User: The target is a putative pre-16S rRNA nuclease from Oceanospirillales: MSDLYLAFDYGLTRIGVATGQTLTRTASPLTVLKARNGTPNWEHIGALISEWQPAALVVGLPINMDGSDNPITVRARKFAKRLHGRFHLTAHLVDERLSTQEARGLTARHGTDIEHDGALDTAAACVILNQFLQHAP

The starting design is a 73-residue minibinder: PSEAERREGRELRAQLESARERVARLIRRGVVRPDVDEAVREYIRALDAGDVGRGMLHRVRLLLRDIEELEAQ

Modelled complex:
């Protein structure tokens, strides 16, 4: 049967989550997790993993456009390692450079409306997961 | 499985059955591959056999949502 994935748009205060499967190669928004200075509620993540039974996890990697790391890049890599260590699932990293530009385009079109705050986080996670699903077997 | 899970399985099973013509239309238009119809049939068989584990129900819900989203494009 089709493999299912959970994808994360990591941030220091919020983490967008999307779910999707290889059958349709379509990502859907799932939820936004709160984080405190980059530390999420690990029990909440564990509950999502237990409930959705993903084959693997996906984490966006917010690299600078020139390919260098910034402080959030370092934190995102660590987050992926923590996911792998805690849940024993592969945590794939996805280069966000194209995804970041798509999110900026969407944000510019709709503005920075407070009513879309949670929608932007999950939309970014969907873009990350869509990139991954295009190459998944 | 709980009684709620079995009820949800029956509801999703009915939705999958109703979705078969919609999937056939998407296939004829080239929007999705024929293996989506195969997956719908396999999910129906699994639900008829009582497979209502959380992973199964979530996969069925996602497939139905994906069909709806693809129809809107």
């Amino acid at each position: 049967m089709s493999d299912l994935y959970l994808a994360f748009d990591y941030g220091l205060t919020r983490i967008g989550v999307a779910t999707g499967q290889t059958l349709t190669r379509t990502a859907s928004p799932l939820t936004v997790l709160k984080a405190r200075n980059g530390t999420p509620n690990w029990e909440h993540i564990g509950a999502l993993i237990s409930e959705w039974q993903p084959a693997a996890l996906v984490v966006g990697l917010p690299i600078n456009m020139d390919g260098s790391d910034n402080p959030i890049t370092v934190r995102a890599r660590k987050f992926a390692k923590r996911l792998h260590g805690r849940f024993h699932l592969t945590a794939h990293l996805v280069d966000e450079r194209l995804s970041t530009q798509e999110a900026r385009g969407l944000t510019a079109r709709h503005g920075t409306d407070i009513e879309h705050d949670g929608a932007l986080d999950t939309a970014a996670a969907c873009v990350i997961l869509n990139q991954f699903l295009q190459h998944a077997p | 499985p709980s009684e709620a899970e079995r009820r949800e399985g029956r509801e999703l099973r009915a939705q999958l059955e109703s979705a078969r013509e919609r999937v056939a239309r998407l296939i004829r238009r080239g929007v999705v591959r024929p293996d989506v119809d195969e997956a719908v049939r396999e999910y129906i068989r699994a639900l008829d056999a009582g497979d209502v584990g959380r992973g199964m129900l979530h996969r069925v819900r996602l497939l139905l949502r994906d069909i709806e989203e693809l129809e809107a494009q």

Where do they meet?

Reply: The binder's third helix supplies most of the interface. Its Arg54 and His58 meet target Glu51, Arg59 and Leu62 lie against target Leu4, and Asp66 hydrogen-bonds to target Thr24. Binder Val36, Ala39 and Leu63 gather around Leu23 in a target loop. All structures and binding outcomes here are computed predictions, not measurements.

User: Up, down, or flat: predicted binding after the binder substitution Val36→Ile?

Reply: Flat. In the second helix, isoleucine rests against target Leu23 just as valine does. The extra carbon brings no evident benefit, and the starting design remains the running best.

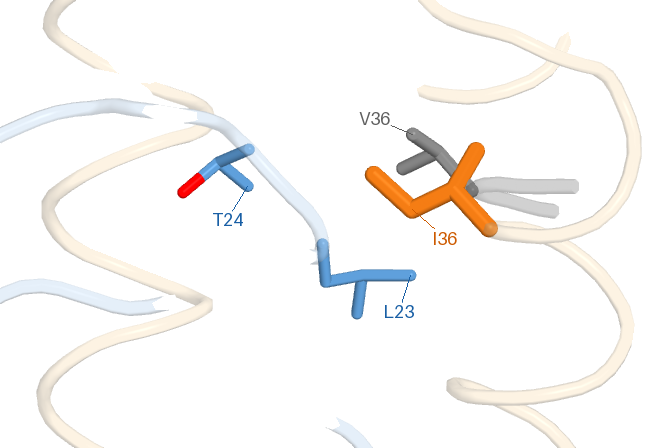
Val36→Ile near target Leu23 and Thr24, with the old side chain gray, the new one orange and target residues blue. Dashes in these pictures mark polar contacts in a single prediction; the text counts only contacts that most of the models share.

User: Suppose Val36→Leu were present. Would predicted binding be poorer?

Reply: No, about as good as before. Leucine only grazes target Leu23 and Thr24, while binder Met56 picks up target Met1. Position 36 seems tolerant of similar hydrophobic side chains, and valine stays.

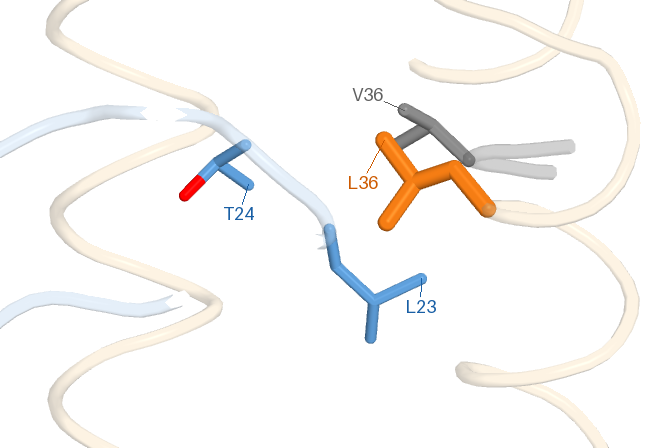
Val36→Leu beside target Leu23 and Thr24.

User: Is predicted binding preserved, improved, or reduced following Asp66→Leu?

Reply: Greatly reduced. Aspartate hydrogen-bonds to target Thr24 and lies against Thr26, whereas the leucine variant cannot be placed reliably. Leucine offers threonine hydroxyls no polar partner, which may explain the loss.

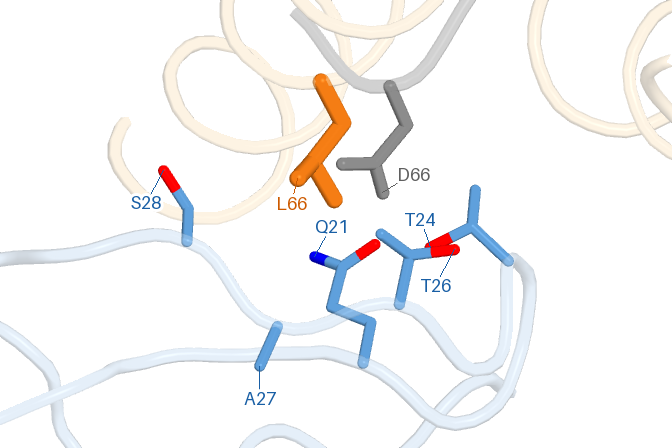
Asp66→Leu near target Gln21, Thr24 and Thr26.

User: Up, down, or flat after Arg59→Ala?

Reply: Flat, by prediction. Arginine touches target Leu4 and hydrogen-bonds to the Gln53 backbone, while alanine makes no lasting contact. Those interactions appear dispensable in this design, but removing them gains nothing, so arginine stays.

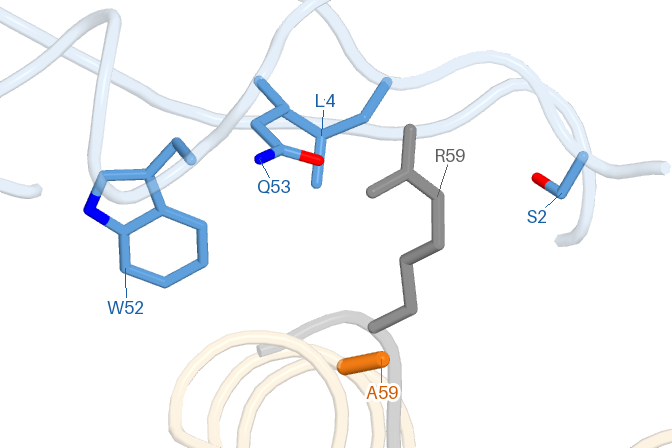
Arg59→Ala near target Leu4, Trp52 and Gln53.

User: Would Asp66→Thr make this a poorer binder?

Reply: Yes, a poorer one in the prediction. Threonine still sits against target Thr24 and Thr26, but the hydrogen bond to Thr24 disappears. Its shorter reach may keep it from standing in for the carboxylate.

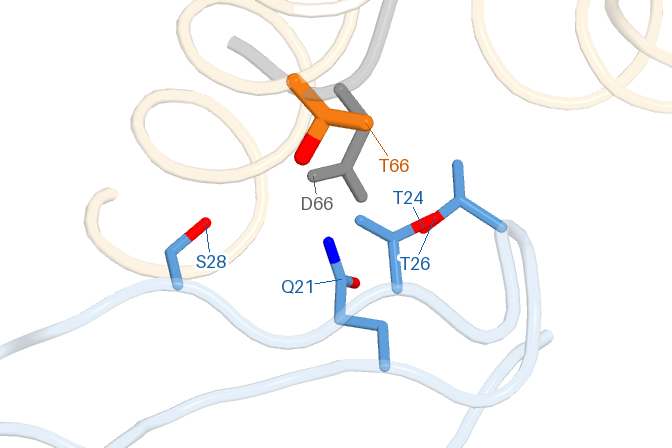
Asp66→Thr beside target Thr24 and Thr26.

User: Is binding preserved, improved, or reduced following Arg65→Lys/Asp66→Lys/Glu69→Ile?

Reply: Sharply reduced, the prediction says. Beforehand, binder Arg65 touches target Ser28, Asp66 bonds to target Thr24, and Glu69 skims the same stretch. Afterward, no dependable arrangement emerges. Reversing the charge at 66 is a plausible cause, though this step cannot separate the three.

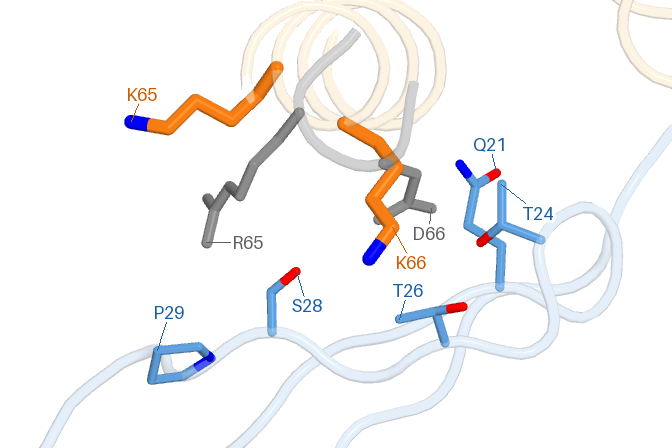
Asp66→Lys and Arg65→Lys near target Thr24, Thr26 and Ser28.

User: Up, down, or flat: predicted binding after Glu42→Asp/Arg54→Thr/Asp66→Tyr?

Reply: Flat, so the starting design stays. Tyr66 lies against target Thr24 and Thr26 without aspartate's hydrogen bond, and binder Arg65 leaves target Ser28. New hydrogen bonds may compensate: binder Thr54 and Gly55 to the target's Glu51 backbone, Arg33 to its Leu23 backbone, and Tyr43 to its Gln21. Position 42 has no steady contact either way.

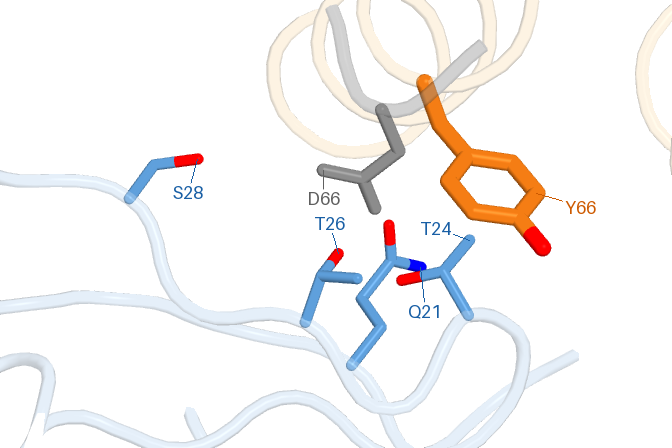
Asp66→Tyr near target Gln21, Thr24 and Thr26.

User: Suppose Leu62→Trp were present. Would predicted binding suffer?

Reply: Yes, severely. Leucine fits against Leu4, Thr19 and Gln21 on the target's strands, while the tryptophan variant finds no convincing fit. Its double ring is probably too bulky for that spot.

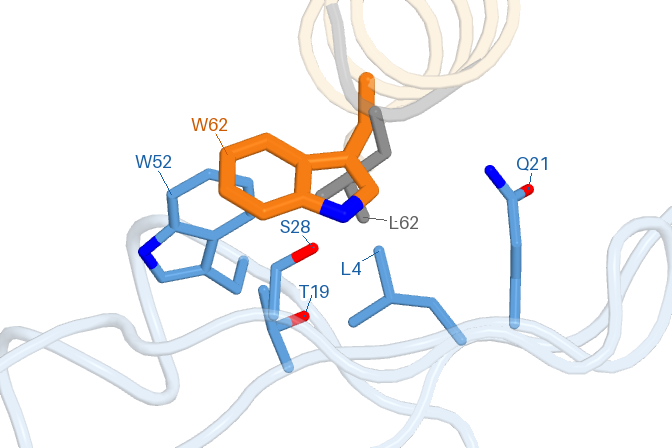
Leu62→Trp among target Leu4, Thr19, Gln21 and Trp52.

User: Is predicted binding preserved, improved, or reduced following His58→Ala?

Reply: Greatly improved, making this the running best. Alanine gives up histidine's hydrogen bond to target Glu51 but keeps touching Trp52. Binder Arg54 gains a hydrogen bond to target Ser50, and Arg59 reaches target Met1. A small side chain may let the helix settle better, outweighing the lost bond.

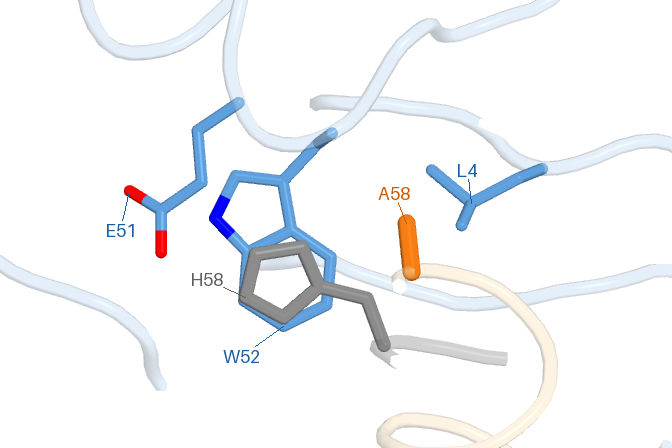
His58→Ala beside target Glu51 and Trp52.

User: Up, down, or flat after Glu42→Ala/Ala58→His/Leu62→Asp?

Reply: Far down in the prediction. The binder moves to a different placement: position 58 trades target Trp52 for Asp9 and Ala124, Ala42 brushes target Asn70, and Asp62 sits near the like charge of target Asp121. Restoring histidine and putting a charge where leucine meets target Leu4 could both disfavor the original site.

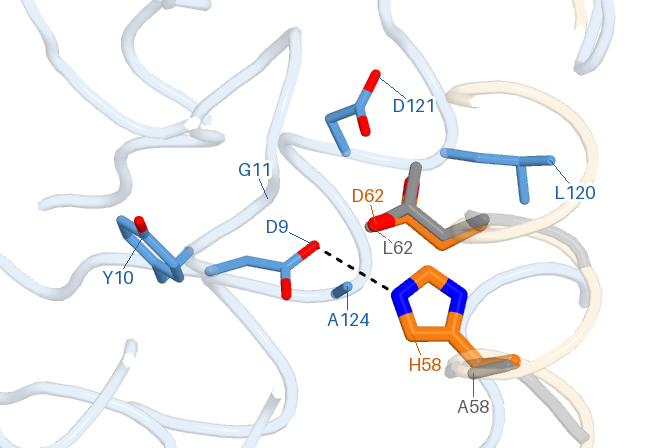
Leu62→Asp and Ala58→His near target Asp9, Asp121 and Ala124, with the old binder laid onto the new pose.

User: Would Gly53→Ser/Gly55→Arg/Glu69→Thr make a poorer binder?

Reply: No, a better one by prediction, and all three carry forward. Arg55 lies against target Met1 and Gln53, which glycine hardly reaches, and binder Arg59 adds a hydrogen bond to the target's Trp52 backbone. Loop position 53 still lacks a steady contact, and 69 remains marginal. Arg55 is the likeliest contributor, but is not tested alone.

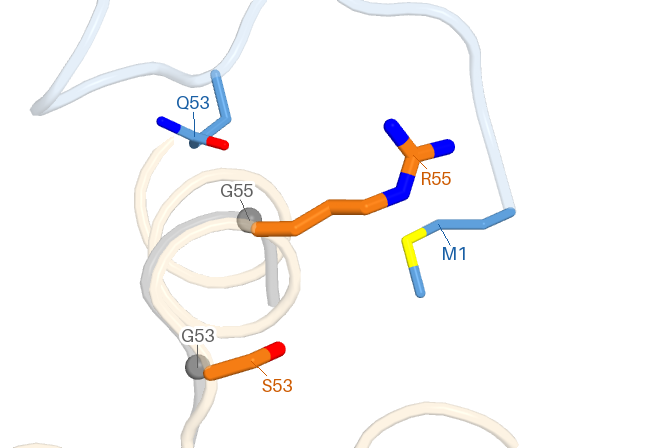
Gly55→Arg and Gly53→Ser with target Met1 and Gln53.

User: Is predicted binding preserved, improved, or reduced following Asp35→Glu/Met56→Arg/Val60→Ala?

Reply: Reduced. Position 56 loses its contact with target Met1, although binder Thr69 gains one with target Thr26. Position 35 still only grazes target Leu23, and 60 stays off the interface. The contacts do not single out a cause.

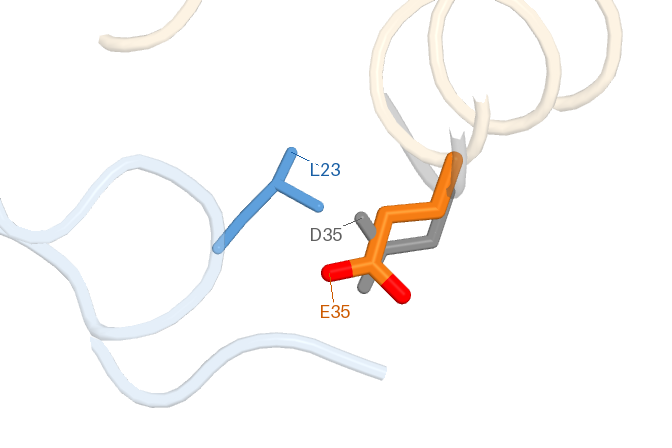
Asp35→Glu near target Leu23.

User: Up, down, or flat: predicted binding after Asp35→Leu/Arg59→His/Leu62→Glu?

Reply: Far down, with no trustworthy placement. In the running best, Arg59 bonds to the target backbone at Ser2, Trp52 and Gln53, Leu62 covers target Leu4, Gly20 and Gln21, and Asp35 is peripheral. A shorter reach at 59 or a buried charge at 62 could hurt, but any of the three might be responsible.

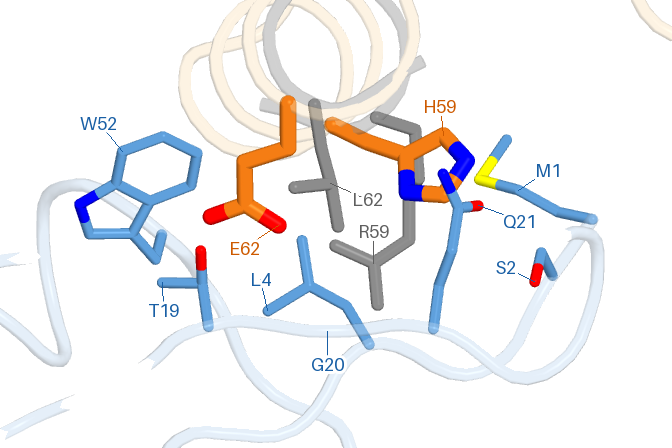
Leu62→Glu and Arg59→His near target Leu4, Gln21 and Trp52, with the variant laid onto the earlier design's pose.

User: Suppose Ala39→Val/Arg54→Tyr/Arg55→Asn/Leu63→Tyr were present. Would binding be poorer?

Reply: Yes, it is predicted to be far poorer, and the complex is uncertain. Binder Ala39 and Leu63 both adjoin target Leu23, so enlarging them may crowd it. The step also removes the arginines that meet target Ser50 and Gln53, leaving the blame unresolved.

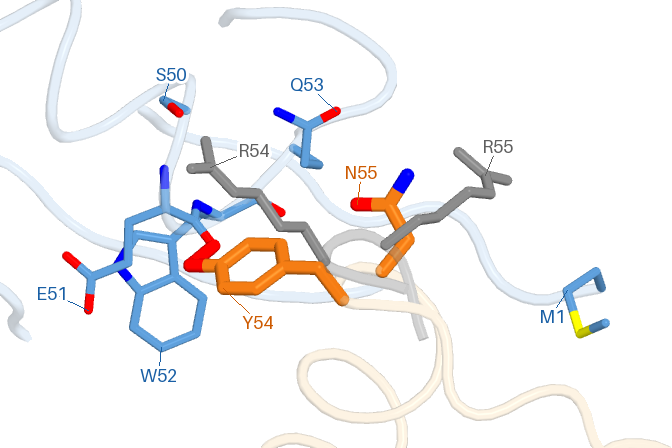
Arg54→Tyr and Arg55→Asn near target Met1, Ser50 and Gln53.

User: Is predicted binding preserved, improved, or reduced following Ala58→Phe?

Reply: Reduced. The ring touches target Glu51 as well as Trp52, and binder Arg55 and Leu70 gain contacts. However, Arg54 loses its hydrogen bond to target Ser50, and Arg59 loses those to the target's Trp52 and Gln53 backbone. As with histidine, bulk here seems to disturb the neighbors.

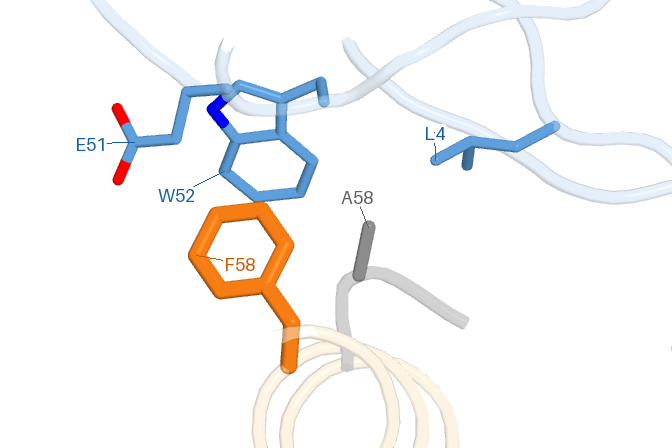
Ala58→Phe beside target Leu4, Glu51 and Trp52.

User: Up, down, or flat after Leu47→Phe/Met56→Arg/Leu62→Gln/Arg65→Ile?

Reply: Up, by prediction, and this becomes the running best. Gln62 keeps leucine's contacts and adds a hydrogen bond to target Thr19, suggesting that a neutral amide suits this partly polar patch. Arg56 retains target Met1, Ile65 loosens from target Ser28, and Phe47 makes no steady contact. Binder Arg61 now meets target Trp52, while Thr69 and Leu70 meet target Thr26. The credit belongs to the set.

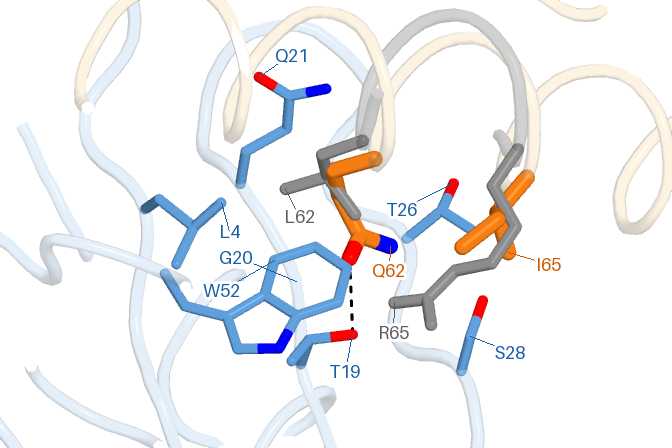
Leu62→Gln and Arg65→Ile near target Thr19, Gln21, Ser28 and Trp52.

User: Would Arg59→Glu/Thr69→Gln/Leu70→Tyr make a poorer binder?

Reply: Yes, much poorer in the prediction. Glu59 loses arginine's backbone hydrogen bonds and scarcely reaches the target, perhaps because a carboxylate cannot donate to backbone carbonyls. Gln69 forms new bonds to target Ala27 and Ser28, and Tyr70 to target Thr24 and Thr26, but these apparently do not compensate.

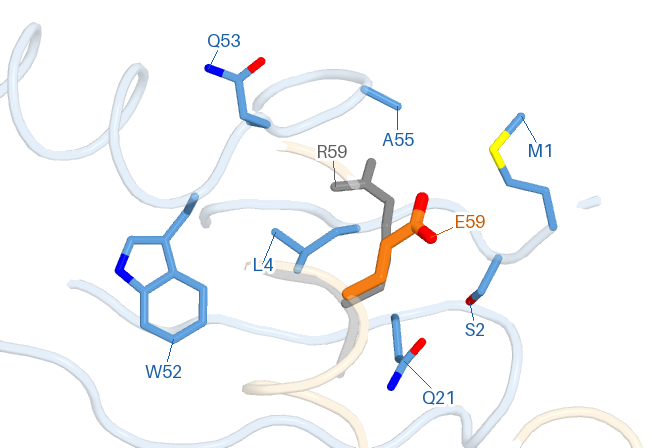
Arg59→Glu near target Ser2, Gln21, Trp52 and Gln53.

User: Is predicted binding preserved, improved, or reduced following Asp35→Leu alone?

Reply: Greatly reduced, with no reliable bound arrangement. Asp35, in the second helix, only brushes target Leu23, so contacts do not explain this. Aspartate might stabilize the start of that helix. The earlier loss involving Asp35→Leu therefore need not come from positions 59 or 62.

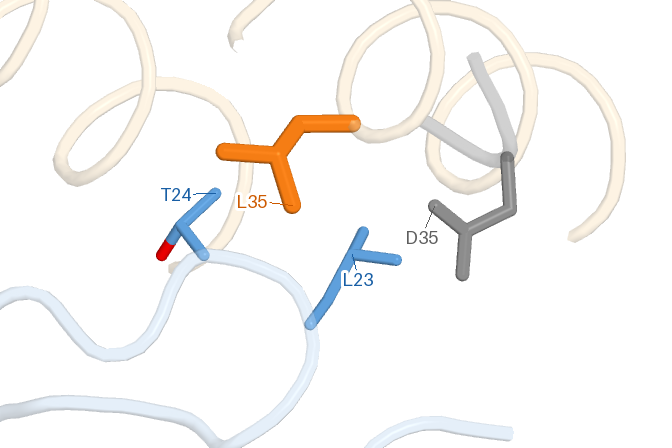
Asp35→Leu near target Leu23 and Thr24, with the variant laid onto the earlier design's pose.

User: Up, down, or flat: predicted binding after Arg59→Phe/Gln62→His/Asp66→Glu?

Reply: Far down. Phe59 touches target Ser2, Asp3, Gln21 and Leu23 but lacks arginine's hydrogen bonds. His62 keeps the bond to target Thr19 and adds one to Gln21, while Glu66 switches its bonds from target Gln21 and Thr24 to Thr26 and Ser28. Binder Arg61 and Thr69 lose their contacts. The original polar network may matter more than its replacements.

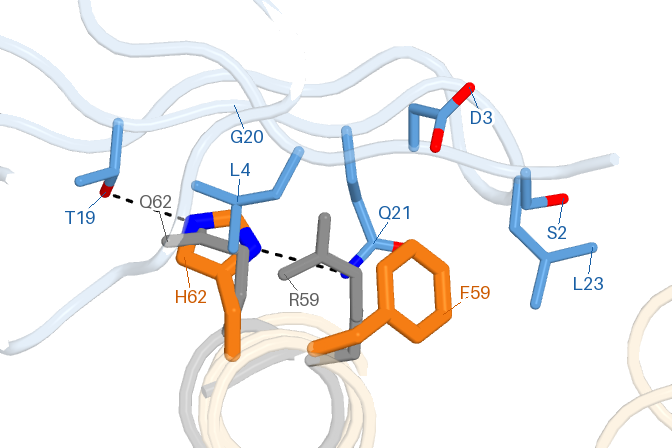
Gln62→His and Arg59→Phe near target Ser2, Leu4, Thr19 and Gln21.

User: Which design is best overall?

Reply: The one carrying Leu47→Phe/Gly53→Ser/Gly55→Arg/Met56→Arg/His58→Ala/Leu62→Gln/Arg65→Ile/Glu69→Thr. It is predicted to bind far better than the start, with a confidently modelled interface. Its sequence is: PSEAERREGRELRAQLESARERVARLIRRGVVRPDVDEAVREYIRAFDAGDVSRRRLARVRQLLIDIETLEAQ

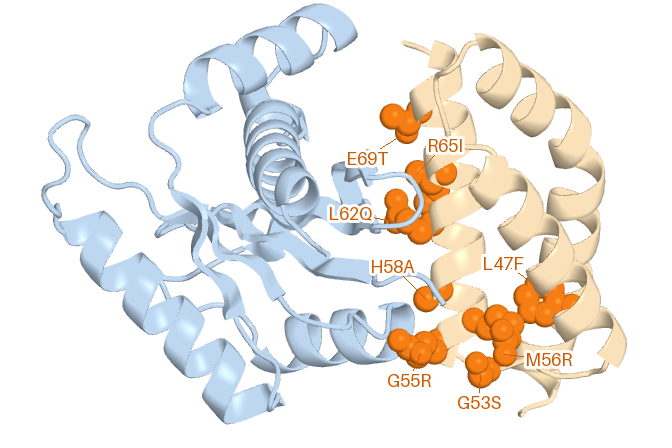
The final complex, with the target pale blue, the binder pale orange and side chains that differ from the start as orange spheres.

User: What does this target want from a binder?

Reply: The predictions favor a third helix with a small residue at 58 against target Trp52. Alanine there is the only gain traced to a single substitution. They favor a medium-sized, neutral leucine or glutamine at 62 over target Leu4 and Gln21, and aspartate at 66 bonding to target Thr24, although tyrosine is tolerated alongside other changes.

Around these, the favored design uses arginines at 54, 55, 56, 59 and 61 to reach the target's N-terminus and its Ser50 to Gln53 stretch. Binder Arg59 is dispensable at first, and its later replacements all fare badly, though always with other substitutions. Hydrophobic Val36, Ala39 and Leu63 enclose target Leu23.

The predictions argue against rings at 58, tryptophan and probably acids at 62, leucine or threonine at 66, and leucine in place of binder Asp35, however little that aspartate touches the target.